Scientist: The target is a phosphoesterase from Ruminococcus, possibly just one domain of it: MRIIAMSDSHGNAYALKKIFERTKDTGDIFVHLGDGQRELDLMRAEYPSLEIHHVAGNCDYGSVSPNFEVIPCGDTKILITHGHIYGINYGRETLRCTAQNFGCKVALFGHTHCRYEGYEDGVYLMNPGSCSCPRDFNKPSYGFVDITPNGIITNIVDLD

The starting design is a 64-residue helical minibinder: QSEAERLREEQERLIKEVRDRYPGDHDARDLVSAVRQIAKYAGENNESVLKLNIKMLRDFMARR

Computed backbone of the complex, before any changes:
Amino acid sequence: MRIIAMSDSHGNAYALKKIFERTKDTGDIFVHLGDGQRELDLMRAEYPSLEIHHVAGNCDYGSVSPNFEVIPCGDTKILITHGHIYGINYGRETLRCTAQNFGCKVALFGHTHCRYEGYEDGVYLMNPGSCSCPRDFNKPSYGFVDITPNGIITNIVDLD
Amino acid sequence: QSEAERLREEQERLIKEVRDRYPGDHDARDLVSAVRQIAKYAGENNESVLKLNIKMLRDFMARR
């Protein structure tokens, strides 16, 4: 099972379109980790057959999306969130502990506009970076997670 | 009386304090909404989750 993760598009529908066009035939679940609801809604209309999940970011005012979601994926669960409610700018411990309490082996987050991959106490943590306006001197990016019976693999990919 | 009841009372006290200190703060509103949703998802008697929510509320105020 492959989860496609994108985040912090901040009005850039073209960036989201490129991700969906590249991944629509290989991805099983598509998640947007916040700060881009308007352009994601355009993608929902263009790709009505895809399983698309969204969590509200701090800039998604008036969103009906949840602040977090737990998604069943194969033999595990994935926690998705924007991360701002967990204080992600100050560390990842609170998010990791939440994932553990929910029985999630993967936690996906955004907010910082900086790529991250790590593994702590049985939880894979990934921020795919911003697909529009990265803050870590990297190119715009997205990520994917492969969940198999034999393991979990994260990857972050340059959008351009 | 139970530990879960004590933690729920503390969580509610901290929610009120965050709301009172930061009226109109969008991040504070999101945090309050999220800790309520977390407790609802995990079960309102889940002590580990209640402790985590209390920490989140305290950390938010400490960082302001």

Where do they meet?

Colleague: The site combines target loop residues N67, F68, I85, Y86 and G87, strand residue V70, and helical residues Y90, T94, C97, T98, N101 and F102. The binder's second helix lies over the loops and reaches F102, while its third follows the target's helical surface. All structures and outcomes here are computed, with no experimental check.

Scientist: Take the starting design as the baseline. What does Q37→F do in the binder's second helix?

Colleague: Predicted binding is weaker. Q37 rests against target F68, so a second aromatic ring might seem a natural partner, but the variant has no reliable pose. Perhaps the rigid ring fits less easily than flexible glutamine.

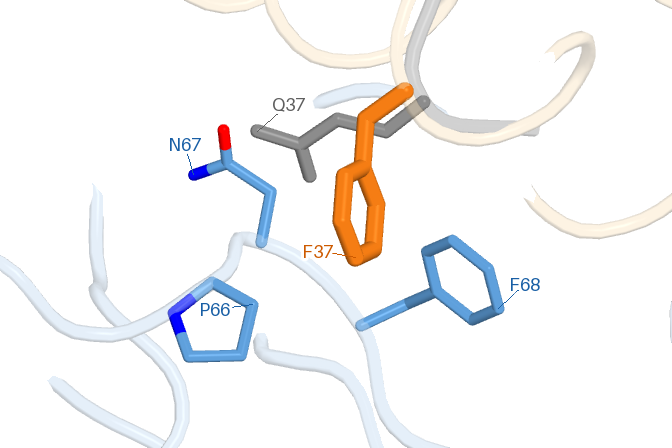
Q37→F near target P66, N67 and F68, with the old side chain gray, the new one orange and target residues blue. Here and below, any dashes link polar atoms that lie close in one sampled model; the discussion ignores those that don't recur across predictions.

Scientist: And A34→L, a turn earlier?

Colleague: It is expected to reduce affinity sharply. A34 sits against target N67 and I85, and with leucine the binder cannot be placed with confidence. The space may be too shallow for a side chain that long.

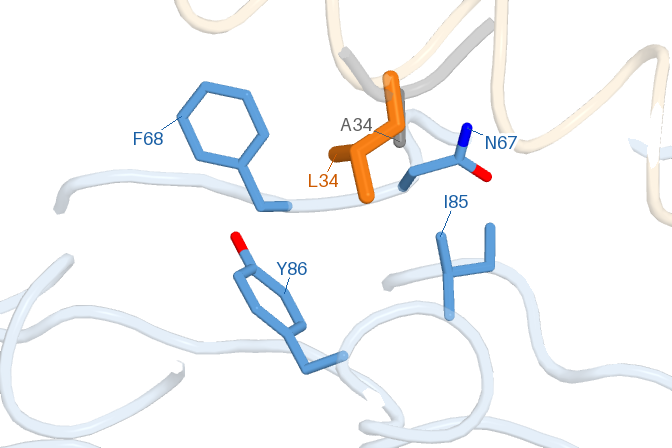
A34→L with target N67, F68, I85 and Y86.

Scientist: What about H26→V/K55→Q/M56→L, spanning the second and third helices?

Colleague: That comes out far behind in the prediction. In the baseline, H26 contacts target Y61, K55 grazes T94, and M56 lies against Y86 and T94. The variant's pose is uncertain, and the three substitutions cannot be judged separately.

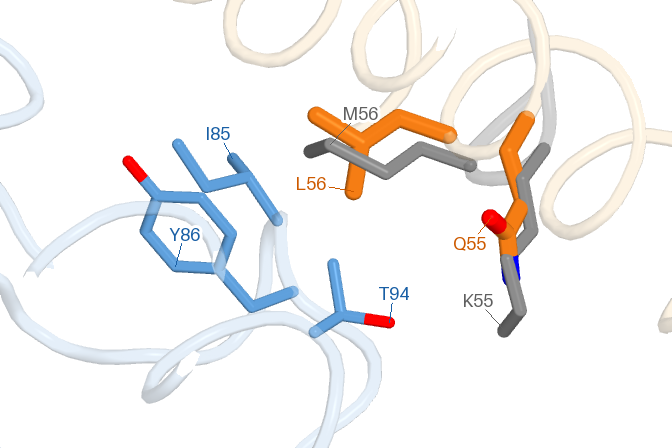
M56→L and K55→Q with target I85, Y86 and T94.

Scientist: Suppose the step is M56→K alone.

Colleague: The predicted effect is strongly negative, and no dependable pose emerges. Methionine offers target Y86 and T94 a flexible, nonpolar chain. Lysine has similar reach but ends in a charge, which is probably costly to bury there.

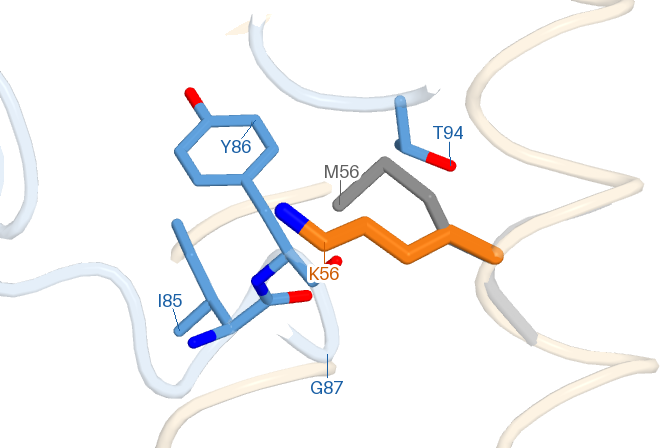
M56→K laid onto the baseline pose, with target I85, Y86, G87 and T94.

Scientist: How does L52→F fare, also in the third helix?

Colleague: Predicted binding is much weaker. L52 nestles against T94, C97 and T98 on the target helix, and the phenylalanine variant has no clear placement. Both residues are hydrophobic, so shape is the likelier problem: a broad ring may hold the helices apart.

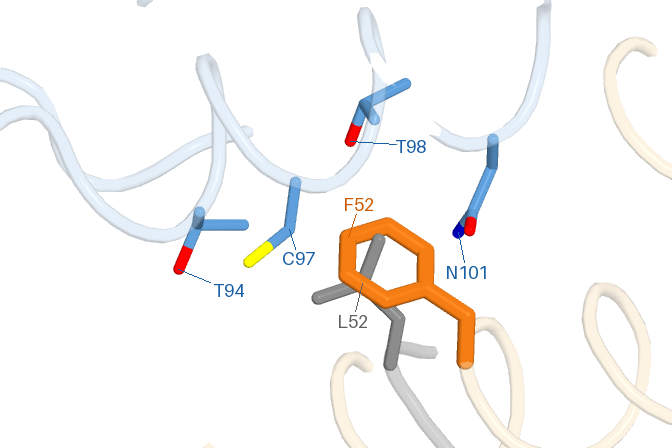
L52→F with target T94, C97, T98 and N101.

Scientist: What happens with D30→N in the second helix?

Colleague: The prediction is essentially unchanged, so the baseline stays. D30 hydrogen-bonds to target H84, whereas asparagine only brushes N67, H84 and I85. That suggests neither the bond nor the negative charge contributes much.

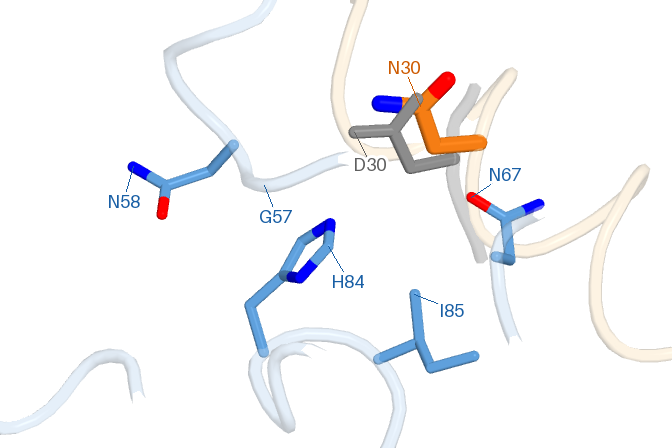
D30→N with target G57, N58, N67, H84 and I85.

Scientist: And I38→A, further along that helix?

Colleague: It is expected to enhance affinity greatly, and becomes the baseline. I38 contacts target F68, Y86 and F102. Alanine keeps F68 and F102, and binder Q37 gains a hydrogen bond to the backbone of F68. Isoleucine may crowd this aromatic cluster, with a methyl group letting the helix settle better. Touching more residues need not mean fitting well.

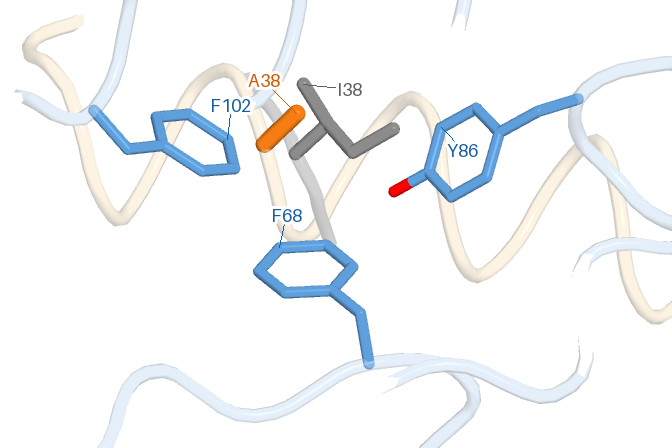
I38→A with target F68, Y86 and F102.

Scientist: What does R19→L/A34→V/R58→K do, with a substitution in each helix?

Colleague: It comes out ahead in the prediction, and all three carry forward. Positions 19 and 58 make no lasting target contact before or after. A34 touches target I85 in the outgoing baseline, while V34 reaches N67, F68, I85 and Y86, and binder L31 also picks up I85. Meanwhile, the hydrogen bonds from D30 and Q37 disappear, as does A38's contact with F68.

Valine is a plausible contributor, though it is not isolated. It is more compact than leucine and may fill the space without crowding it, but the leucine variant still has I38, so the comparison is imperfect.

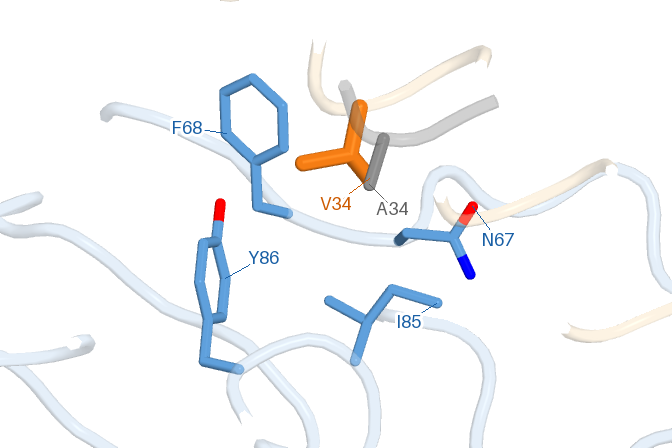
A34→V with target N67, F68, I85 and Y86.

Scientist: Back at position 30, what about D30→E?

Colleague: The predicted effect is large and negative. D30 now rests on target N67, but glutamate only skims Y90, and the whole binder shifts. L31 trades I85 for Y90, V34 leaves N67 and F68 and meets Y90, and Q37 reaches I85. Since same-sized asparagine is tolerated in the earlier design, length may matter more here than charge.

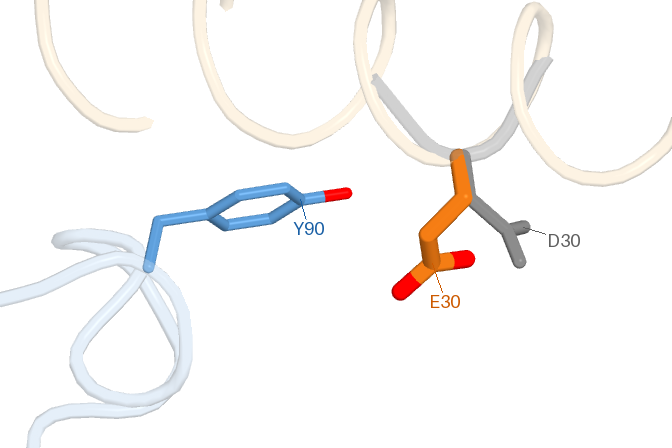
D30→E near target Y90, with the old binder laid onto the new pose.

Scientist: How about L31→I/M56→E/R63→M?

Colleague: Predicted binding is far weaker. In the baseline, L31 contacts target I85, M56 contacts Y86 and T94, and R63 lies on Y90. The variant has no trustworthy pose. A charge at 56 is a suspect, given the lysine result, but the other substitutions may share the blame.

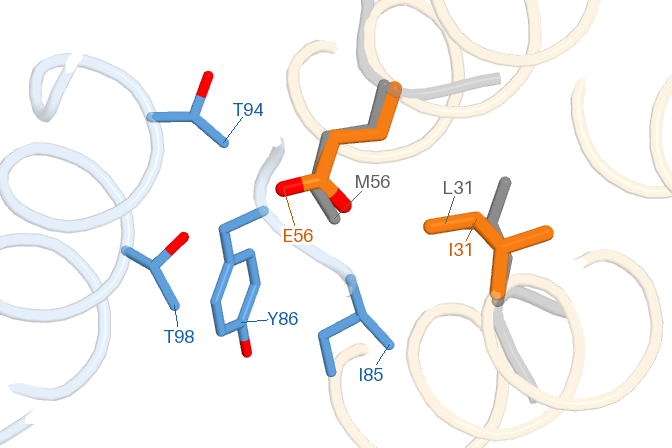
M56→E and L31→I with target I85, Y86, T94 and T98.

Scientist: And K55→Y in the third helix?

Colleague: That is expected to reduce affinity substantially. Lysine and tyrosine both make only glancing contact with target T94, so the contacts do not explain the loss.

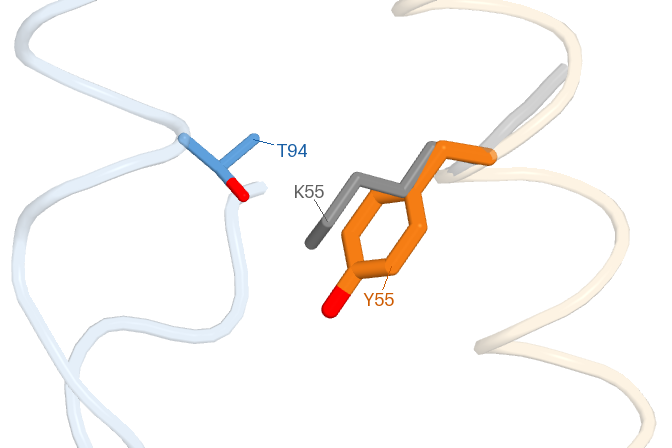
K55→Y with target T94.

Scientist: What comes of A42→H/L52→Y/R63→V?

Colleague: It falls well behind in the prediction. Beforehand, A42 lightly touches target N101, L52 sits on T94, C97 and T98, and R63 meets Y90. Afterwards the binder's position is unresolved. A ring at 52 echoes the phenylalanine step, although this combination cannot establish the cause.

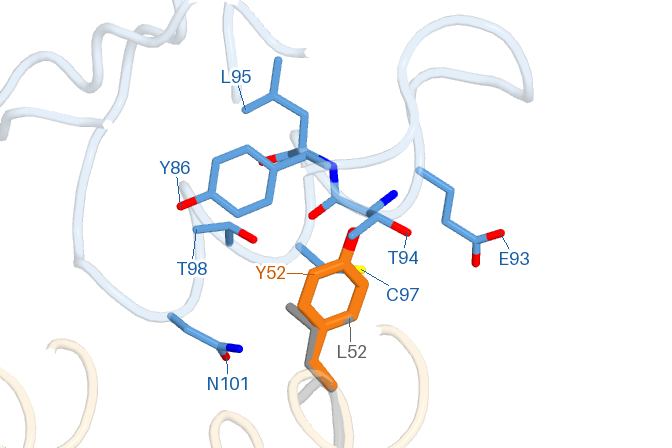
L52→Y laid onto the baseline pose, with target Y86, E93, T94, L95, C97, T98 and N101.

Scientist: What about V49→A, near the start of the third helix?

Colleague: Predicted binding is stronger, and this becomes the baseline. Alanine keeps valine's contact with target N101, while binder A42 now packs against N101 and F102. Trimming the side chain probably lets this end of the binder sit closer. Alanine also favors a helix more than valine does.

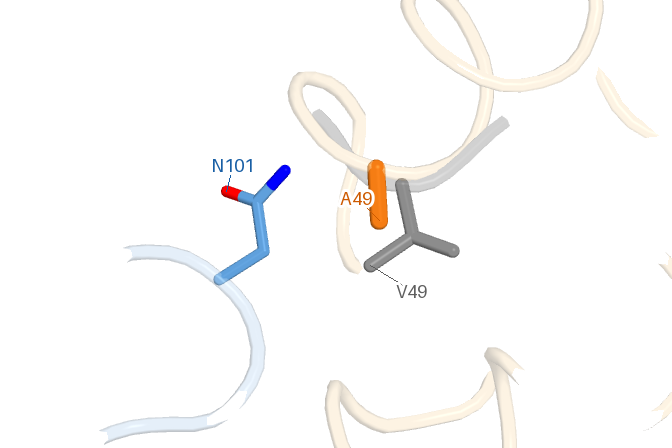
V49→A with target N101.

Scientist: And Q37→R?

Colleague: The predicted effect is strongly negative. Glutamine still lies against target F68, while arginine leaves the pose in doubt. Arginine can stack on aromatic rings, but both it and phenylalanine fare worse here, which may point to limited room.

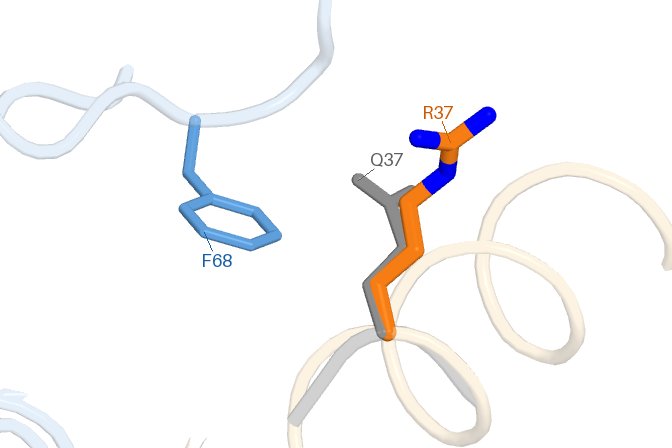
Q37→R laid onto the baseline pose, with target F68.

Scientist: What does N46→S do, in the loop between the second and third helices?

Colleague: It is expected to leave affinity about the same, and is not kept. N46 just grazes target N101, and serine makes no persistent contact. That light touch appears dispensable.

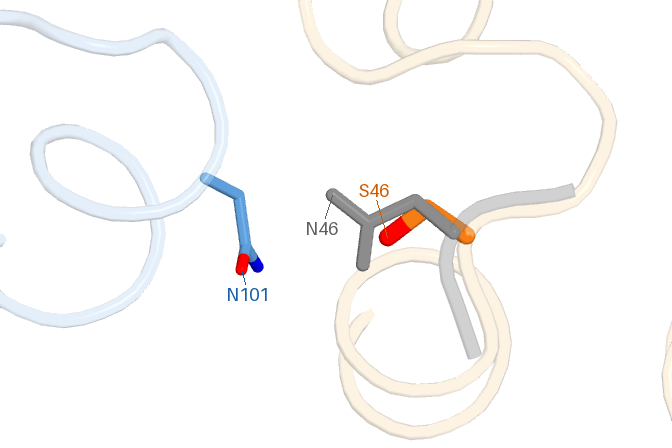
N46→S with target N101.

Scientist: And A38→E?

Colleague: It comes out behind in the prediction. Both side chains contact target F102, but glutamate brings bulk and a charge to an aromatic surface. Together with the isoleucine result, this suggests the position suits something small and nonpolar.

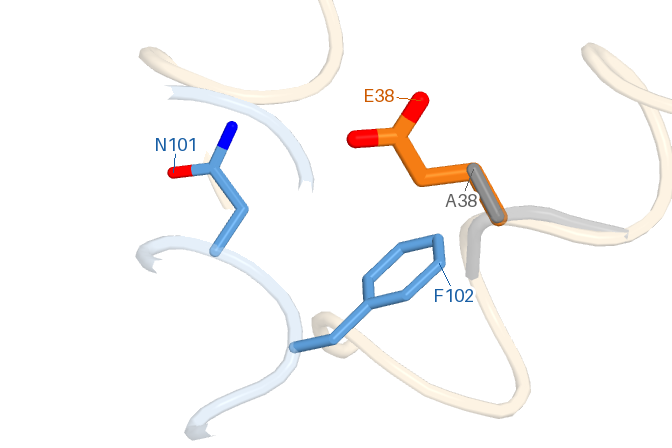
A38→E with target N101 and F102.

Scientist: Which design is best overall?

Colleague: The one carrying R19→L/A34→V/I38→A/V49→A/R58→K. It comes out far ahead of the start in the prediction, with a confidently modelled interface: QSEAERLREEQERLIKEVLDRYPGDHDARDLVSVVRQAAKYAGENNESALKLNIKMLKDFMARR

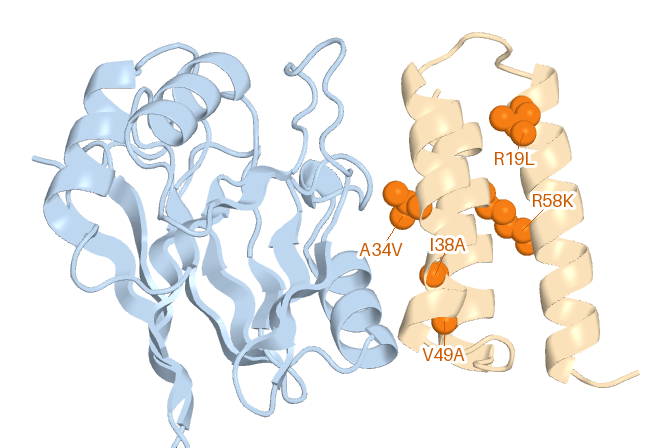
The final complex, with the target pale blue, the binder pale orange and side chains that differ from the start as orange spheres.

Scientist: So what does this target want from a binder?

Colleague: The predictions favor close, largely nonpolar packing. On the binder's second helix, L31 meets target I85, compact V34 spans N67, F68, I85 and Y86, and Y41 covers F68, V70 and F102. On the third, S48 hydrogen-bonds to N101, L52 fits T94, C97 and T98, M56 lies on Y86 and T94, and R63 rests on Y90. Y41 and S48 are never varied, and L31, A42 and R63 change only in combinations, so their individual preferences remain open.

The clearest predicted gains come from alanine at 38 and 49, facing target F102 and N101. The predictions also favor a short side chain at 30, glutamine at 37, leucine at 52 and uncharged methionine at 56. They argue against glutamate at 30 or 38, leucine at 34, phenylalanine or arginine at 37, a ring at 52, tyrosine at 55 and a charge at 56.